# Changing an antibody's contacts with CutA

The target was the bacterial divalent-cation tolerance protein CutA: MTAHMIYVIAPNETEAFNISQTLVDEHLVACANILPGMISIYRWKDSIEQSQEVLLLLKTTKANIKAVTERVISLHSYECPCVVNWPITGGNLAFLNWIKTETSSQ

The starting antibody Fv was: VH: QVQLVQSGAEVKKPGSSVKVSCKSSGGLTRRQLISWVRQAPGQGLDWMGGILLKNGRTAYAQKFQGRVTISADIFSNTAYMELNSLTSEDTAVYFCARIGTQPPELDKEVWGQGTTVTVSS VL: QSALTQPPAVSGTPGQRVTISCSGSDSKLAHLEINWYQQFPGTAPKLLIYSNNQRPSVVPDRFSGSKSGTSASLAISGLQSEDEAEYYCAAVLDPVNHQVFGGGTQLTVL

Co-folded model of the target and the binder:
Amino acid sequence: MTAHMIYVIAPNETEAFNISQTLVDEHLVACANILPGMISIYRWKDSIEQSQEVLLLLKTTKANIKAVTERVISLHSYECPCVVNWPITGGNLAFLNWIKTETSSQ
Amino acid sequence: QVQLVQSGAEVKKPGSSVKVSCKSSGGLTRRQLISWVRQAPGQGLDWMGGILLKNGRTAYAQKFQGRVTISADIFSNTAYMELNSLTSEDTAVYFCARIGTQPPELDKEVWGQGTTVTVSS
Amino acid sequence: QSALTQPPAVSGTPGQRVTISCSGSDSKLAHLEINWYQQFPGTAPKLLIYSNNQRPSVVPDRFSGSKSGTSASLAISGLQSEDEAEYYCAAVLDPVNHQVFGGGTQLTVL
Repeated sequence: MTAHMIYVIAPNETEAFNISQTLVDEHLVACANILPGMISIYRWKDSIEQSQEVLLLLKTTKANIKAVTERVISLHSYECPCVVNWPITGGNLAFLNWIKTETSSQ
Repeated sequence: QVQLVQSGAEVKKPGSSVKVSCKSSGGLTRRQLISWVRQAPGQGLDWMGGILLKNGRTAYAQKFQGRVTISADIFSNTAYMELNSLTSEDTAVYFCARIGTQPPELDKEVWGQGTTVTVSS
Repeated sequence: QSALTQPPAVSGTPGQRVTISCSGSDSKLAHLEINWYQQFPGTAPKLLIYSNNQRPSVVPDRFSGSKSGTSASLAISGLQSEDEAEYYCAAVLDPVNHQVFGGGTQLTVL
């Protein structure tokens, strides 16, 4: 079973915190990292916009990706939230095993 | 420019209900929420509840749980707040607010003019 | 019974910088966003600051917000007579904009 990182953008720390606490409490992710102060640049209705947002990084297993993605969308205030993922290809084996342990009690 | 126009003032008897409407001249979208806040005479602001237009999810302040119902109709651009089992302590000005839920609209917050509800026997 | 405490009144003279405090006793407030509102008598509140320190484009830059732990502050520099109003802080608790308001602070411009 491979570990995965899930990348989520939130409007503020309050929402990022609520999402993170819910997901950890439900054992859908092992941990969450909340990084405030990011600047997003994007096109919106023919204009380039700039906004401050919050980065949320979640660590889980491949088996949980669909459940986590659906749960984040349900908790998120955005119409189309950024929720994407990529595999963790290696690292500290004890930590990777801890991710598996913390997310397998569903 | 956007305006929220609320229904007119109401005088109610204890035990009755009131339903306040809030119409958005600029429309309602799934990128917004409607919040309801009241203010008793000479008192501070008191959040009652809100509705997320993305999916209709509501939340209510504990003191109003079971007595308040908040709804919205995106097609008519109107939100509603209904408060049941009124007492004299419900005498207040009731405000609606339309608030953007995502960039670049997070600072787009518009308030209605307020609706005075007086509960007296 | 507000979880947020504000001084009931502050005063200043034109041109001065005044600060309005907002503090809570619950450690969970350290993770919550704070908004600030201005309200003139007989009118609806107006958003001044959202997400602790973000200012809507229509709000003059002499209004600023900050937050440290469970304490937040609204600063008004270059005080003007039209700044005389009631000011509220609010903690945002969830995505439906569940807000807990402070008790309000009356600002008097002398």

Numbering runs sequentially along each chain. All structures and binding effects here came from computation, not experiment.

The site on CutA included a helical stretch around Thr14 and Phe17, strands bearing Tyr42, Trp44 and Glu49, and a helix running into a loop from Ile73 to Glu79. The heavy chain mainly covered the latter two regions, and the light chain the first. The starting design was the initial running best.

## Heavy-chain arginine 31 to asparagine

This candidate's predicted binding seemed weaker than the running best's. In CDR-H1, Arg31 had rested against target Trp44 and formed a salt bridge with Glu79, despite nearby Lys45. Shorter, neutral asparagine only grazed Trp44, suggesting that reach and charge mattered.

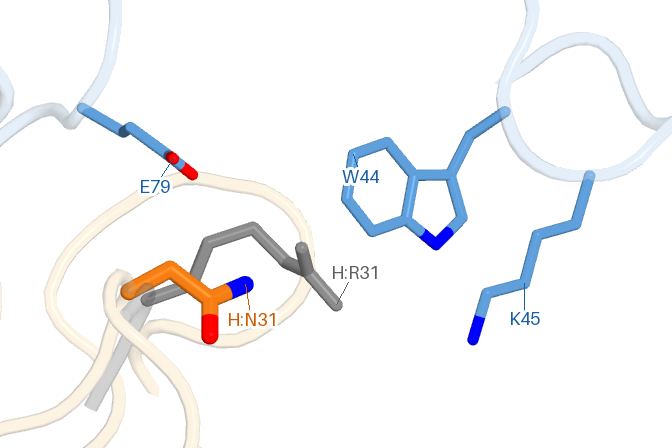
Heavy-chain arginine 31 (gray) to asparagine (orange), with target Trp44, Lys45 and Glu79 (blue). Here and below, any dashes link polar atoms that lie close in one sampled model; the discussion ignores those that don't recur across predictions.

## Heavy-chain glutamine 102 to arginine

In the computation, this change appeared neutral. In CDR-H3, arginine kept the contact with target Tyr78 and added Trp44, but lost glutamine's hydrogen bond to the Glu79 backbone. Elsewhere, contacts with target Glu49, Pro11 and Phe17 disappeared while one with Thr14 formed, so gains and losses may have cancelled.

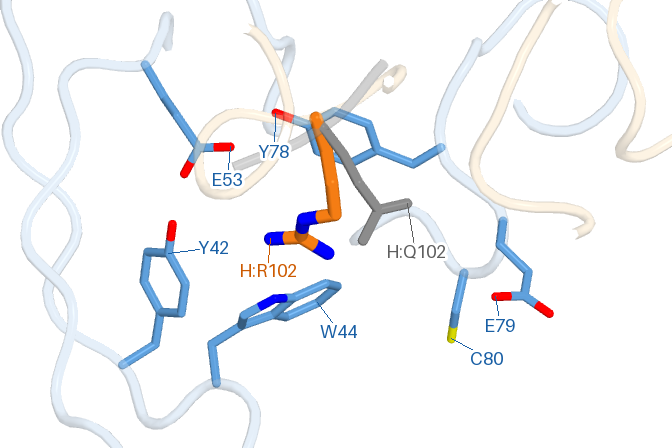
Heavy-chain glutamine 102 to arginine, near target Trp44, Tyr78 and Glu79.

## Heavy-chain lysine 54 to alanine and threonine 101 to glutamate

According to the model, this pair probably impaired recognition severely. Lys54, in CDR-H2, had hydrogen-bonded to the backbone of target Ile73, His76 and Tyr78, while the Thr101 backbone bonded to target Ser77. No reliable binding arrangement emerged, and the changes' effects could not be separated.

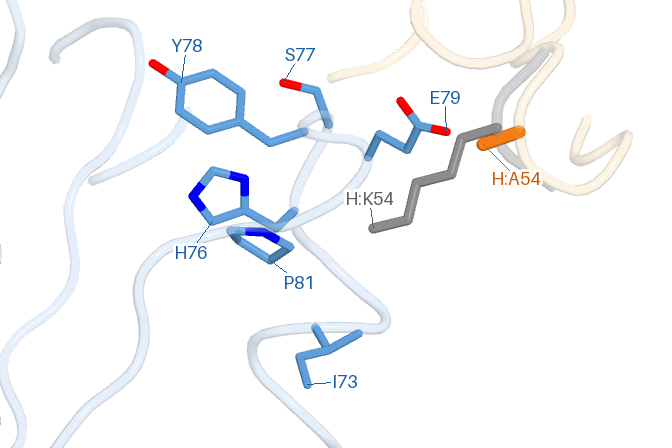
Heavy-chain lysine 54 to alanine, overlaid on the earlier pose near target Ile73, His76 and Tyr78.

## Heavy-chain lysine 54 to glycine

Predicted binding seemed far weaker than for the running best, with no dependable pose. Backbone carbonyls at the end of a helix suit a positive hydrogen-bond donor. Lysine's amino group probably served that role beside target Ile73, and glycine offered no substitute.

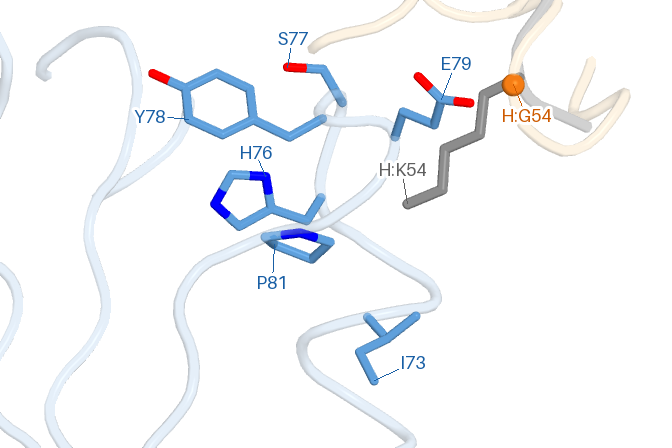
Heavy-chain lysine 54 to glycine, near target Ile73, His76 and Tyr78.

## Heavy-chain proline 104 to tryptophan

This change appeared to compromise computed binding badly. Pro104, in CDR-H3, had nestled against target Tyr42, Trp44 and Glu49. The candidate could not be placed confidently, perhaps because tryptophan lacked proline's compact shape and its restraint on the loop.

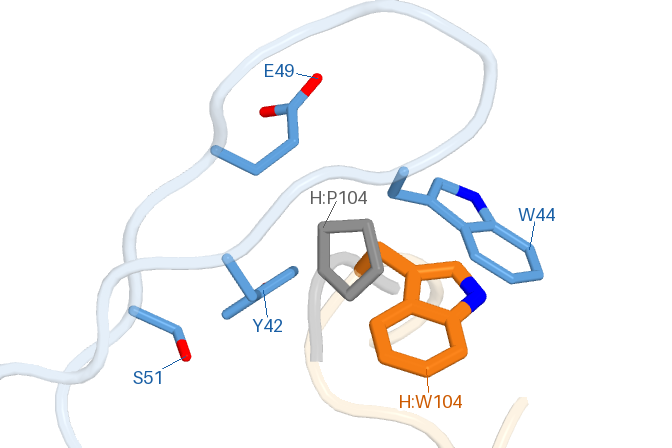
Heavy-chain proline 104 to tryptophan, near target Tyr42, Trp44 and Glu49.

## Heavy-chain proline 104 to alanine

The model indicated that alanine probably damaged recognition greatly. Again the pose was uncertain. Since a small residue also fared poorly, excess bulk was an incomplete explanation: the proline ring itself probably suited the target's aromatic side chains.

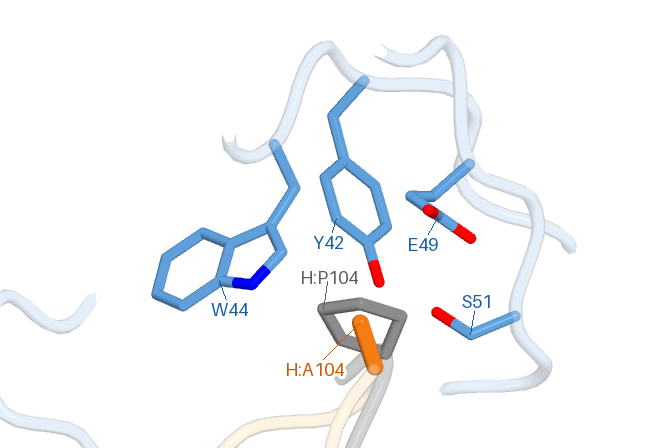
Heavy-chain proline 104 to alanine, near target Tyr42, Trp44 and Glu49.

## Heavy-chain leucine 106 to glutamate and light-chain leucine 32 to histidine

Modelled binding seemed weaker than the running best's. Leu106, in CDR-H3, had leaned on target Pro11, and Leu32, in CDR-L1, had brushed target Thr14. Both replacements were more polar, but with paired changes and no trustworthy pose, neither could be singled out.

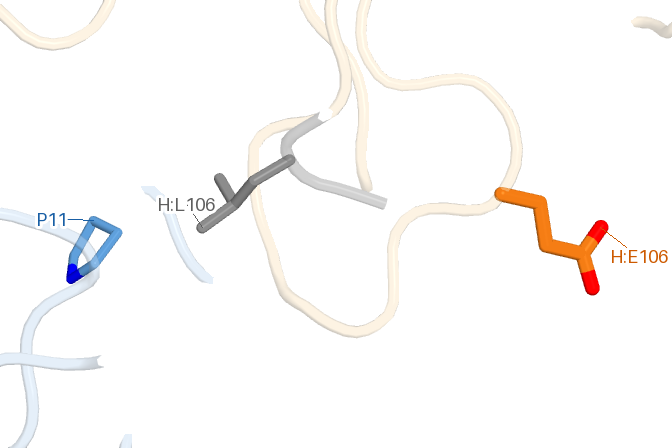
Heavy-chain leucine 106 to glutamate, overlaid on the earlier pose near target Pro11.

## Heavy-chain arginine 31 to tyrosine

In the computation, tyrosine appeared to weaken binding sharply, and the pose was unresolved. Like asparagine, it could not supply arginine's salt bridge to target Glu79. Its rigid ring may also have fitted poorly beside Trp44.

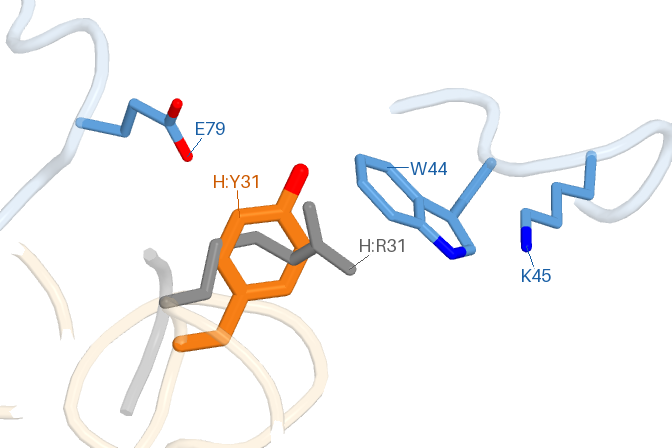
Heavy-chain arginine 31 to tyrosine, near target Trp44, Lys45 and Glu79.

## Heavy-chain lysine 54 to tyrosine and light-chain glutamine 54 to leucine

According to the model, these changes probably impaired recognition severely. No convincing pose remained. Tyrosine removed lysine's positive charge, while leucine, in CDR-L2, could not reproduce the hydrogen bond to target Gln52. Losing lysine could have sufficed, given the glycine result, but leucine's share was unknown.

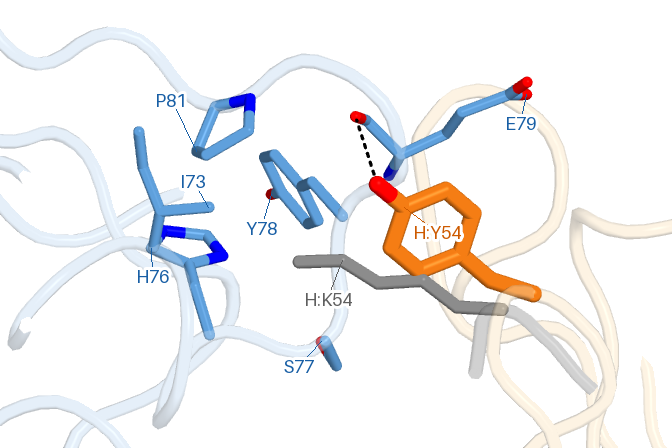
Heavy-chain lysine 54 to tyrosine, near target Ile73, His76 and Tyr78.

## Light-chain histidine 31 to phenylalanine

Predicted binding seemed level with the running best. In CDR-L1, histidine had lain against target Phe17, whereas phenylalanine only skimmed Glu13 and Thr14. The contact with target Pro11 also vanished, but new ones with Ser74 and Glu15 may have compensated.

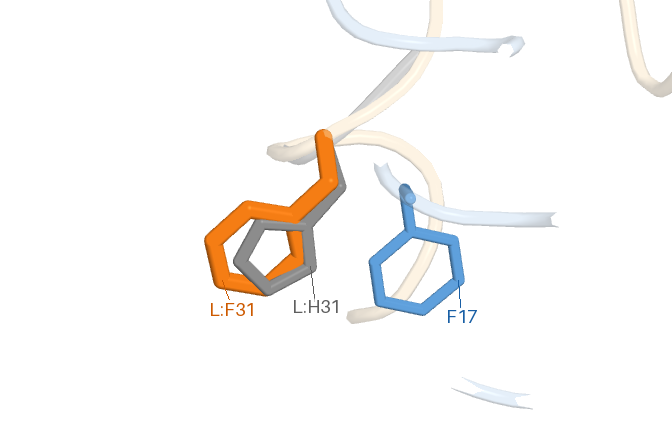
Light-chain histidine 31 to phenylalanine, near target Phe17.

## Heavy-chain arginine 30 to lysine

This change appeared neutral for computed binding. Both long, positive side chains rested against target Glu79, so this CDR-H1 position seemed to accept either.

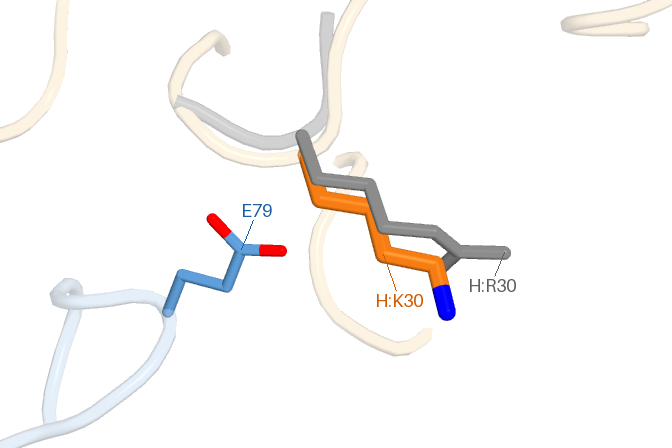
Heavy-chain arginine 30 to lysine, near target Glu79.

## Heavy-chain leucine 106 to lysine

Per the model, lysine probably impaired recognition. It replaced leucine's packing against target Pro11 with a hydrogen bond to that residue's backbone, while bonds from heavy-chain Thr101 to target Ser77 and light-chain Glu33 to target Glu13 disappeared. A nonpolar side chain probably suited this spot better, consistent with the earlier glutamate candidate.

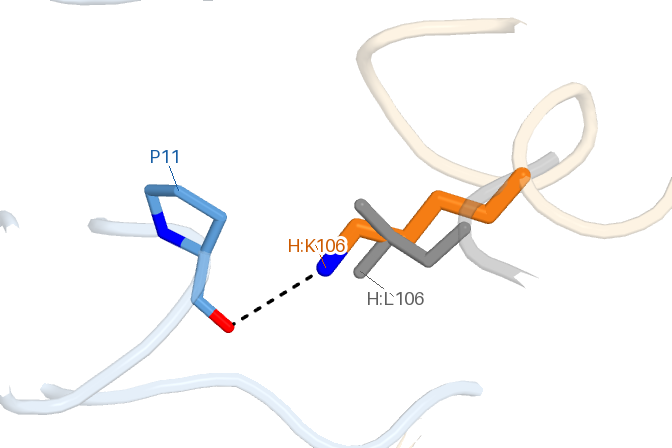
Heavy-chain leucine 106 to lysine, near target Pro11.

## Light-chain glutamate 33 to aspartate

Predicted binding seemed stronger, and this candidate became the running best. In CDR-L1, aspartate kept glutamate's contacts with target Asn12, Glu13 and Thr14, and added hydrogen bonds to the backbone and side chain of Thr14. The shorter acid probably fitted the exposed backbone amides at the helix's start better, despite the like charge of Glu13.

Light-chain Asn52 also gained a hydrogen bond to target Glu13, while heavy-chain Arg31 drew away from target Lys45 and Glu79.

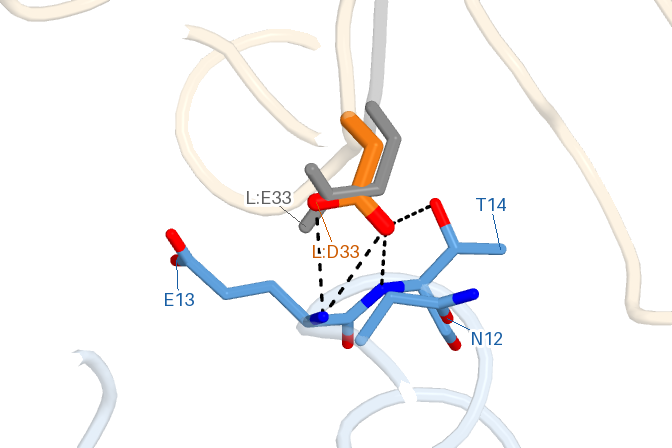
Light-chain glutamate 33 to aspartate, near target Asn12, Glu13 and Thr14.

## Light-chain valine 92 to serine

In the computation, serine appeared to make little difference. This CDR-L3 position hydrogen-bonded to target Thr14 through its backbone both before and after, which probably explained the tolerance.

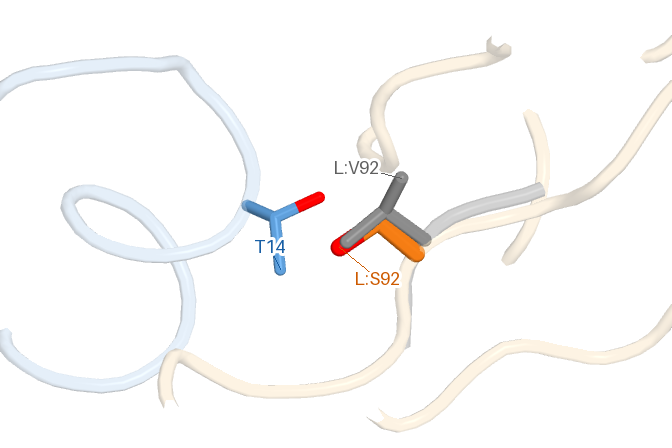
Light-chain valine 92 to serine, near target Thr14.

## Light-chain proline 95 to valine and valine 96 to phenylalanine

According to the model, this pair probably enhanced recognition, and it joined Asp33 in the running best. Position 95 moved from touching target Glu15 to touching Ser77, while position 96 made no lasting target contact in either form. CDR-L3 may have changed shape, but the contacts did not clearly explain the gain, and neither change was tested alone.

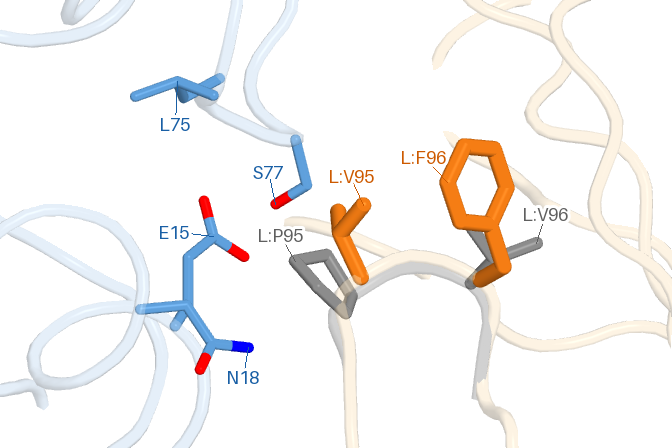
Light-chain proline 95 to valine and valine 96 to phenylalanine, near target Glu15 and Ser77.

## Heavy-chain proline 104 to glycine

Modelled binding seemed weaker than the running best's. Glycine only grazed target Tyr42 and Ser51. Heavy-chain Pro103 lost target Ser51 and Glu53, and heavy-chain Thr101 lost its bond to target Ser77, although contacts with Glu79 increased. As with tryptophan and alanine, losing the ring probably cost both packing and loop rigidity.

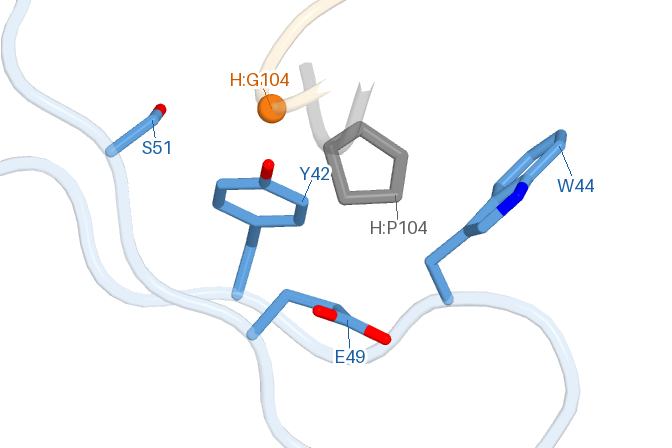
Heavy-chain proline 104 to glycine, near target Tyr42, Trp44 and Ser51.

## The final design

The best design overall carried light-chain Asp33, Val95 and Phe96, with the heavy chain unchanged: VH: QVQLVQSGAEVKKPGSSVKVSCKSSGGLTRRQLISWVRQAPGQGLDWMGGILLKNGRTAYAQKFQGRVTISADIFSNTAYMELNSLTSEDTAVYFCARIGTQPPELDKEVWGQGTTVTVSS VL: QSALTQPPAVSGTPGQRVTISCSGSDSKLAHLDINWYQQFPGTAPKLLIYSNNQRPSVVPDRFSGSKSGTSASLAISGLQSEDEAEYYCAAVLDVFNHQVFGGGTQLTVL

Its predicted binding was much better than the starting design's, although the modelled interface was only moderately certain.

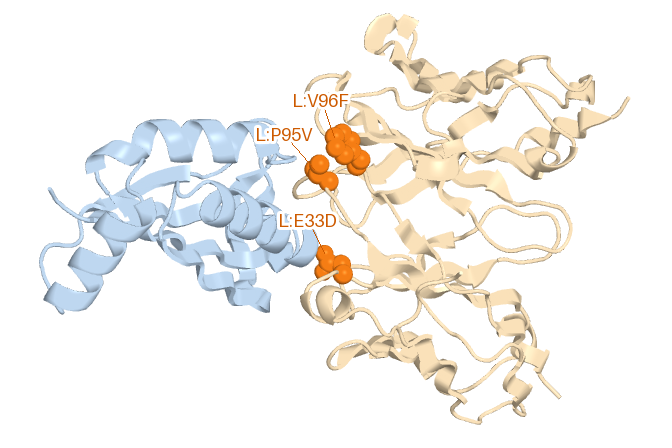
The final complex, with the target pale blue, the binder pale orange and changed side chains as orange spheres.

## What CutA wanted from a binder

On the heavy chain, the predictions favored lysine at 54 for the target backbone around Ile73 to Tyr78, proline at 104 against target Tyr42 and Trp44, and nonpolar leucine at 106 against target Pro11. They also favored long, positive residues at 30 and 31: in the final model, Arg30 formed the salt bridge to target Glu79 and Arg31 lay against Trp44.

On the light chain, they favored a short acid at 33, facing target Glu13 and Thr14, and Val95 together with Phe96. Heavy-chain 102 and light-chain 31 and 92 each tolerated the alternative tried. The predictions argued against replacing heavy-chain Arg31, Lys54 or Pro104, or putting a charge at heavy-chain 106.